# An antibody Fv against a heavy metal-associated domain protein

The target is a heavy metal-associated domain protein from Eubacteriales: MKQYNITGMSCAACQARVEKAVSKLPGVSDCSVSLLTNSMGVEGSANSSDIINAVENAGYGASLRGDGQKSKDNTGTFSQSFSEAEEALKDKETPLLKKGL

The starting Fv, numbered sequentially along each chain, is: VH: QVQLQESGPGLVKPSQTLSLTCSFSGFSLTDSDVAVGWIRQPSGKGLEWLAHIFYNDDAVYNPSLKSRLTISKDTSKNQVSLKITSVTAADTAVYFCARLRSVRLYFDSWGQGTLVTVSS VL: DIQMTQSTSSLSASVGDRVTITCRASQSIGDDLNWYQQKPGKAVKLLIYWASRLQSGVPSRFSGSGSGTDYTLTISSLQQEDFATYFCQQDYTGAYTFGQGTKLEIK

Every structure and every effect on binding described here is computed, and none is measured by experiment.

## Design 1

Three mutations enter together: heavy S32->Y, heavy D58->V and light D91->Y. Heavy S32 grazes target Q15, while heavy D58 rests against target A12 and hydrogen-bonds to its backbone. Light D91 forms a salt bridge with target K20, and its backbone hydrogen-bonds to target R17 and K20.

Predicted binding is reduced, so the starting Fv remains the running best. The variant cannot be placed reliably on the target. Removing two engaged carboxylates is a plausible cause, but no single mutation can be blamed.

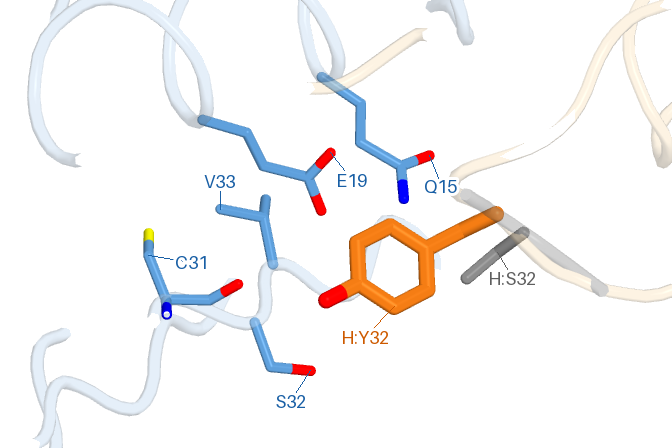
Heavy S32->Y is laid onto the earlier pose near target Q15, E19 and C31, with the old side chain gray, the new one orange and target residues blue. Each close-up shows one of several predicted models, with close polar atoms joined by dashes; the description keeps to bonds found in a majority of the models.

## Design 2

Light G94->D alters a CDR-L3 glycine that makes only faint contact with target R17.

The modelled interaction gets stronger, and this design becomes the running best. Light D94 forms a salt bridge with target R17, and the pose shifts. The gain probably comes from giving a charged partner to an arginine already held by the loop's backbone.

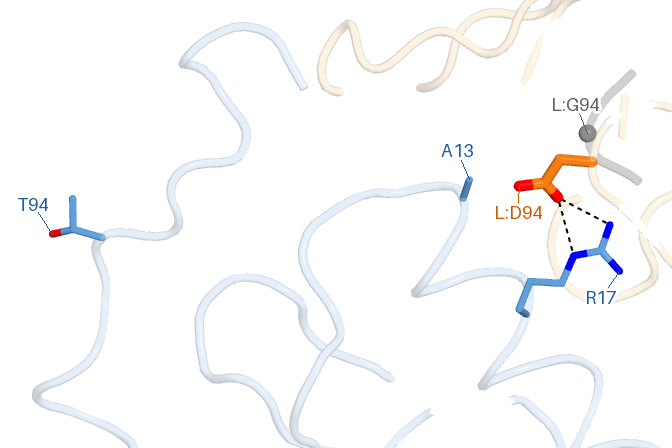
Light G94->D is shown with target A13, R17 and T94.

## Design 3

In CDR-H2, heavy F54->V replaces a ring that lies against target A12 and A13.

Predicted affinity is much lower, and the phenylalanine stays. No dependable binding arrangement emerges. Alanines offer only methyl groups, so a short, branched valine may be unable to reach and cover both.

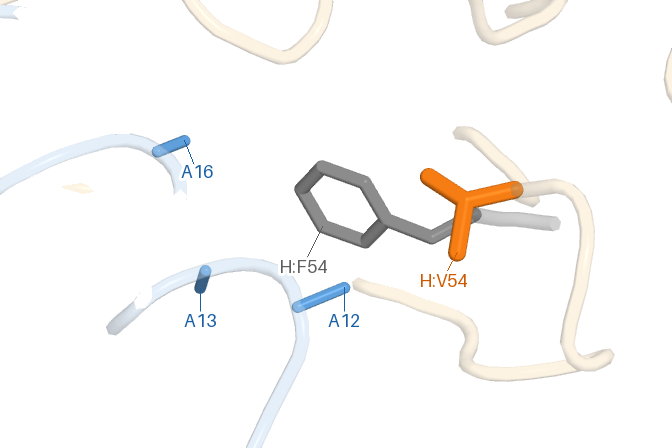
Heavy F54->V appears beside target A12, A13 and A16.

## Design 4

Heavy N56->Y changes a CDR-H2 residue that brushes target A12 and L35.

The mutation is expected to hurt badly and is dropped. The model settles on no trustworthy complex, so it is only an inference that the larger ring fits this spot poorly.

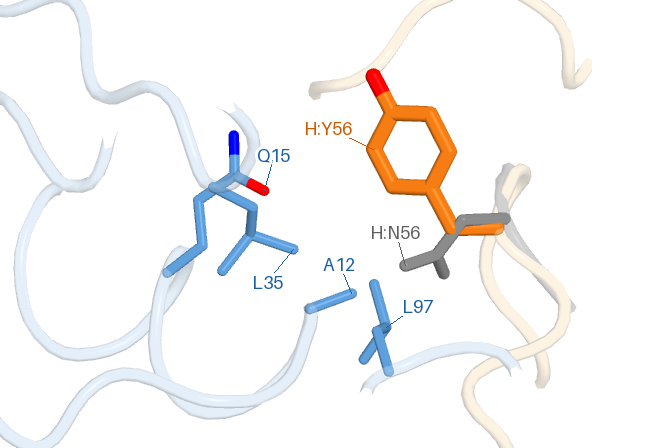
Heavy N56->Y is overlaid on the earlier pose near target A12, Q15 and L35.

## Design 5

Heavy N56->P replaces the same asparagine, with its light contacts to target A12 and L35.

Predicted binding is sharply reduced, and the running best stands. The variant's placement is again uncertain. Proline restricts the backbone and lacks an amide hydrogen. Since two very different replacements fare poorly, asparagine may support a loop shape that neither preserves.

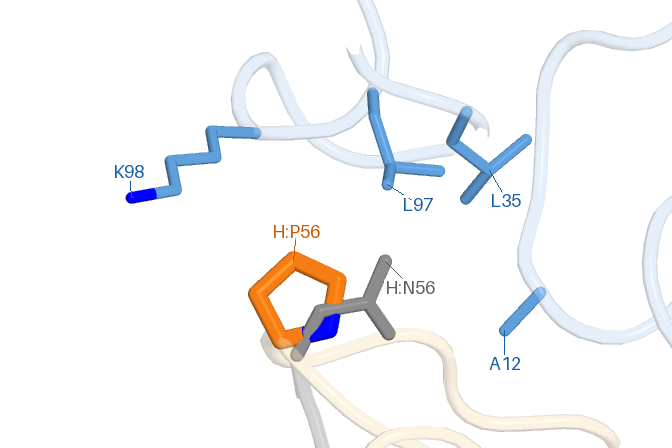
Heavy N56->P is superimposed on the earlier pose beside target A12 and L35.

## Design 6

This design combines heavy D58->M, heavy S102->F and light D94->W. Heavy D58 sits against target C11 and A12 and hydrogen-bonds to the latter's backbone. Heavy S102, in CDR-H3, skims target A16 and E19, while light D94 pairs with target R17.

The modelled interaction gets far weaker, and all three mutations are discarded. There is no credible pose to inspect. The loss of a hydrogen bond and a salt bridge could contribute, as could the added bulk, but these effects cannot be separated.

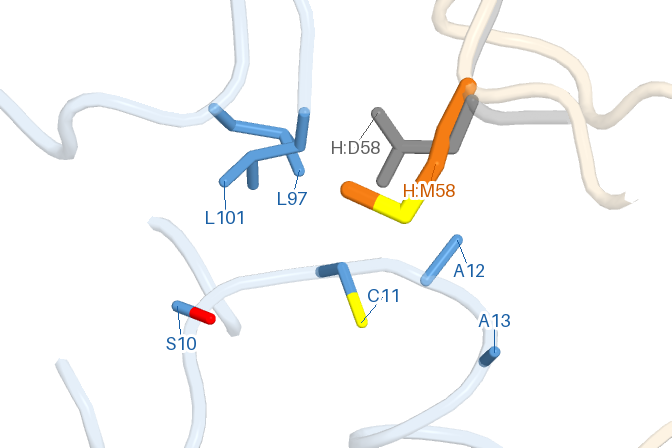
Heavy D58->M is laid onto the earlier pose near target C11, A12 and A13.

## Design 7

Heavy D33->K in CDR-H1 accompanies heavy R101->A and heavy S102->T in CDR-H3. Heavy D33 and R101 have no lasting contact with the target, and heavy S102 only just reaches target A16 and E19.

Predicted affinity is higher, and all three mutations join the running best. Heavy K33 forms a salt bridge with target E19 and a hydrogen bond to the backbone of target C31. Heavy A101 makes no stable contact, and heavy T102 grazes target A16. Swapping a negative charge for a positive one near a glutamate is an appealing explanation, although the lysine's share is not isolated.

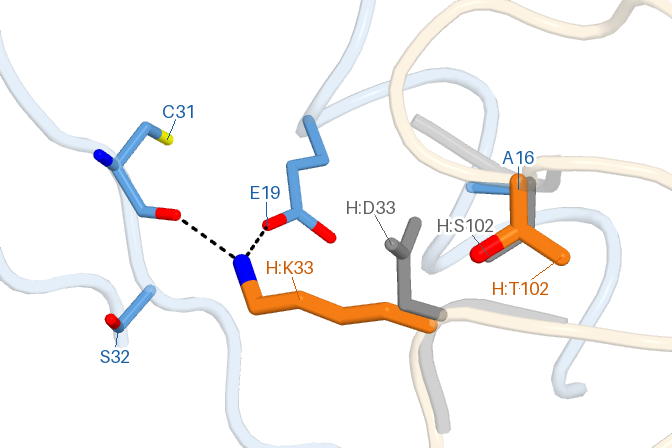
Heavy D33->K and heavy S102->T are shown with target A16, E19 and C31.

## Design 8

Heavy F54->M puts a flexible side chain in place of the ring covering target A12 and A13.

This mutation is expected to hurt and is not kept. Heavy M54 still meets target A12 but loses A13, and new packing of heavy Y55 against target Q15 does not compensate. As with valine, hydrophobicity alone seems a poor substitute for a broad, flat ring.

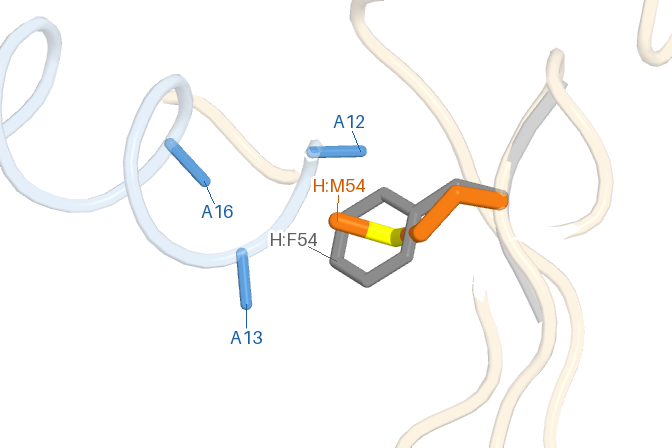
Heavy F54->M appears with target A12, A13 and A16, with the old binder laid onto the new pose.

## Design 9

Heavy Y106->S changes a CDR-H3 residue with no persistent target contact.

Predicted binding is improved, and the serine is carried into the running best. Heavy S106 does not engage the target either. Elsewhere, light D31 gains packing against target K24, while heavy V103 loses its packing against target E19. The smaller residue may let the loops settle differently, but the contacts do not clearly explain the gain.

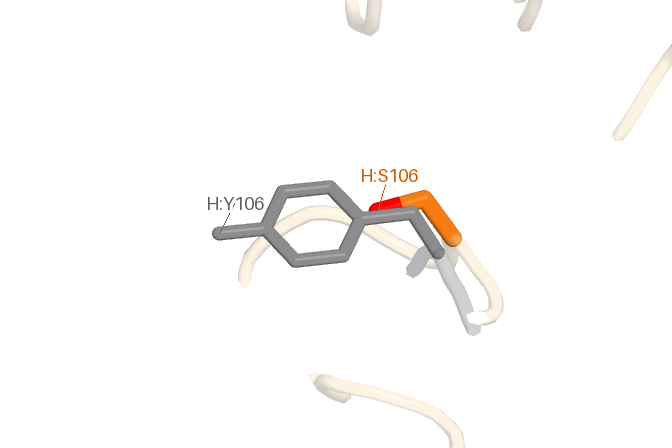
Heavy Y106->S is shown with no target residue close enough to draw.

## Design 10

Heavy N56->Y is now made in the updated running best, where the asparagine still lightly touches target A12 and L35.

Predicted affinity is far lower, so the asparagine is retained. This time the tyrosine is seen packing against both target residues. Added contact therefore does not guarantee a benefit, and the cost may lie in loop geometry, which would also fit the proline result.

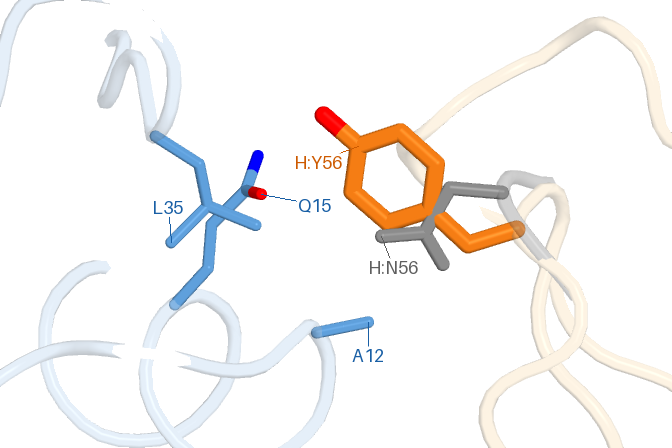
Heavy N56->Y is drawn with target A12, Q15 and L35.

## Design 11

Heavy Y55->S replaces the CDR-H2 tyrosine that hydrogen-bonds to target Q15.

The modelled interaction gets weaker, and the mutation is set aside. Heavy S55 holds no target contact, although heavy V103 regains its packing against target E19. Serine has a hydroxyl too, but is probably too short to deliver it to the glutamine.

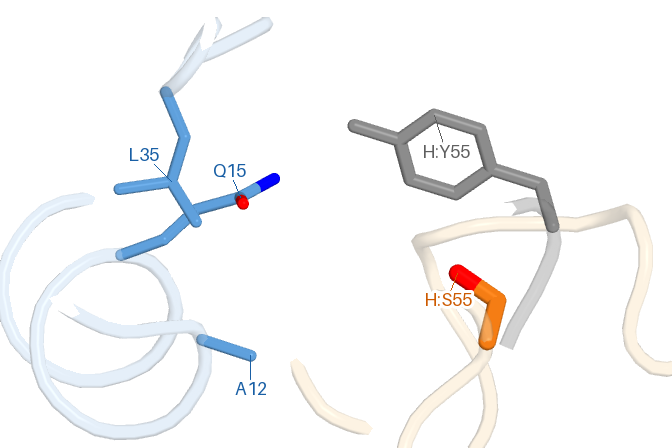
Heavy Y55->S is shown near target A12, Q15 and L35.

## Design 12

In CDR-H3, heavy V103->Y replaces a valine in glancing contact with target E19, K20 and S23.

Predicted binding is essentially unchanged, and the running best keeps valine. The tyrosine touches the same three residues just as lightly. Heavy K33 gains a salt bridge with target D30, while light D31 loses its packing against target K24. The position seems to have room for a ring without making use of it.

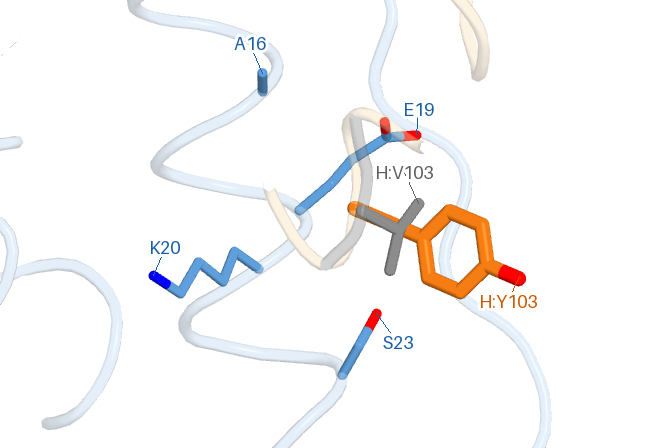
Heavy V103->Y appears alongside target E19, K20 and S23.

## Design 13

Heavy F54->L exchanges the ring over target A12 and A13 for a branched aliphatic side chain.

With leucine, predicted affinity is lower, and the phenylalanine remains. Like methionine, leucine contacts target A12 but misses A13. Together with the larger loss for valine, this suggests that the position needs enough breadth to span both alanines.

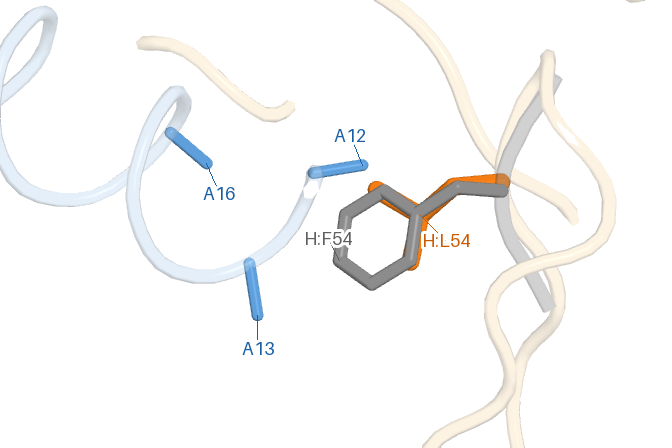
Heavy F54->L is drawn beside target A12, A13 and A16.

## Design 14

Heavy Y55->L substitutes leucine for the hydrogen-bond partner of target Q15.

Predicted binding is reduced, leaving the running best as it is. Heavy L55 finds no stable target contact. Leucine offers bulk without a hydroxyl and serine a hydroxyl without reach, so tyrosine likely suits the site by supplying both length and a polar tip.

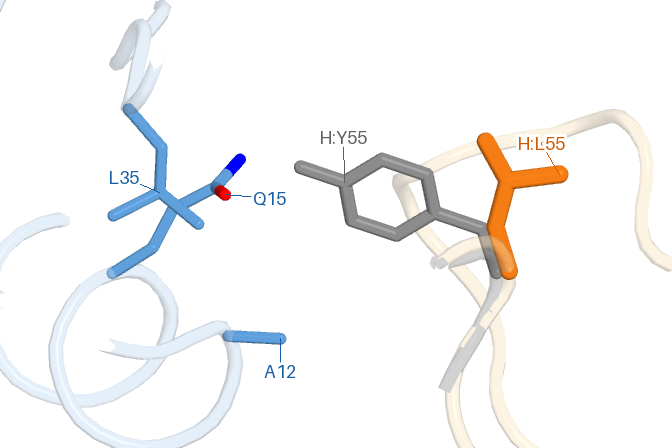
Heavy Y55->L is shown with target A12, Q15 and L35.

## Design 15

Light D91->Y is made on its own. This CDR-L3 aspartate forms a salt bridge with target K20, and its backbone hydrogen-bonds to target R17.

The modelled interaction gets much weaker, and the aspartate is kept. Light Y91 preserves the backbone bond and lies against target K20 but cannot pair with its charge. Light D31 picks up a salt bridge to that lysine and loses its packing against target K24. Light D32 loses its bridge to target K24, and heavy D58 its packing against target C11. The carboxylate thus appears to organize a wider network of contacts.

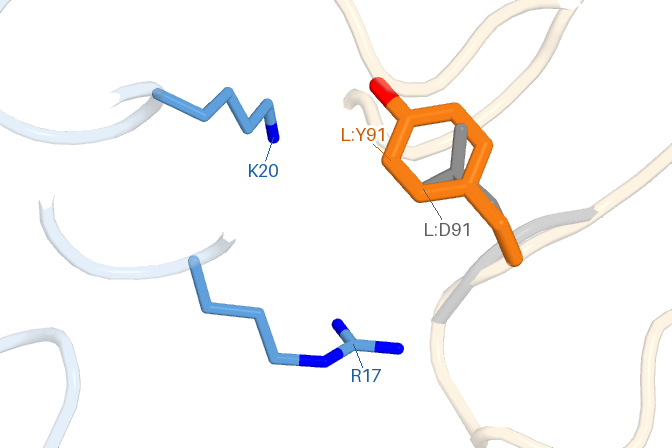
Light D91->Y appears with target R17 and K20, with the old binder laid onto the new pose.

## Design 16

Heavy K33->R replaces a lysine whose only steady contact in the running best is a hydrogen bond to the backbone of target C31.

Predicted affinity is about the same, and the lysine stays. Heavy R33 keeps the hydrogen bond and adds a salt bridge with target D30. Either long, positive donor seems to serve, perhaps because the extra ion pair only repays the cost of shedding water.

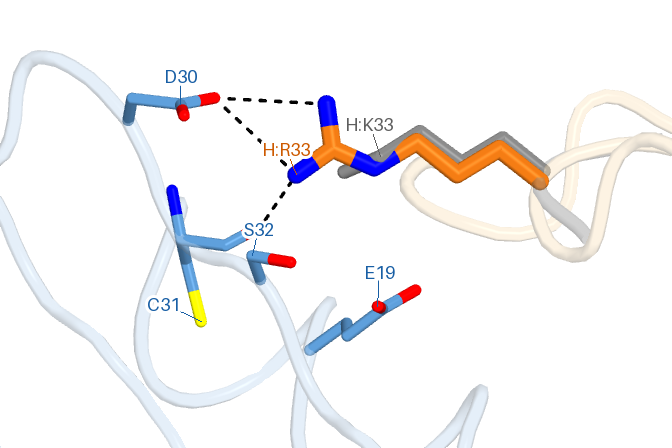
Heavy K33->R is shown near target E19, D30 and C31.

## The best design and what the target wants

Design 9 is the best overall, with much higher predicted affinity than the start and a confidently modelled interface. It carries light G94->D and heavy D33->K, R101->A, S102->T and Y106->S.

Its sequence is: VH: QVQLQESGPGLVKPSQTLSLTCSFSGFSLTDSKVAVGWIRQPSGKGLEWLAHIFYNDDAVYNPSLKSRLTISKDTSKNQVSLKITSVTAADTAVYFCARLATVRLSFDSWGQGTLVTVSS VL: DIQMTQSTSSLSASVGDRVTITCRASQSIGDDLNWYQQKPGKAVKLLIYWASRLQSGVPSRFSGSGSGTDYTLTISSLQQEDFATYFCQQDYTDAYTFGQGTKLEIK

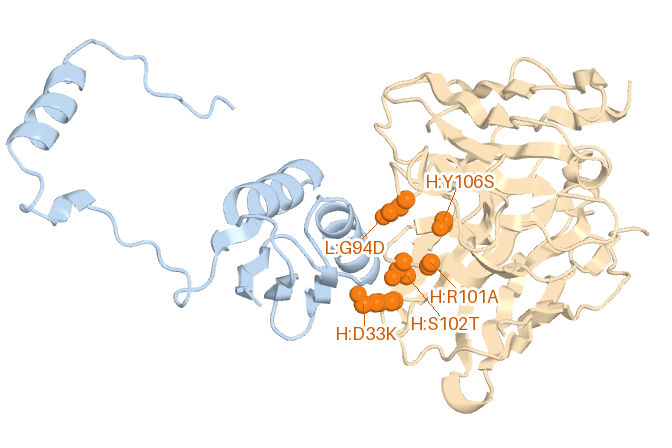
The whole final complex is shown with the target pale blue, the binder pale orange and side chains that differ from the start as orange spheres.

The predictions favor acidic light-chain residues facing the target's basic helical surface: light D94 for target R17, light D91 and D32 for target K20, and light D31 and D32 for target K24. The backbone of light residues 91 to 93 also holds target R17. Light W50 and heavy L105 add nonpolar packing along this surface, though neither is varied here.

On the heavy chain, the predictions favor an aromatic ring at 54 across target A12 and A13, tyrosine at 55 to reach target Q15, and asparagine at 56. Lysine or arginine at heavy 33 bonds to the backbone of target C31, and aspartate at heavy 58 to that of target A12, although neither contribution is isolated. Serine is preferred to tyrosine at heavy 106, while heavy 103 accepts valine or tyrosine.

The same predictions argue against aliphatic replacements at heavy 54, shorter side chains at heavy 55, tyrosine or proline at heavy 56, and trading the charge at light 91 for aromatic bulk.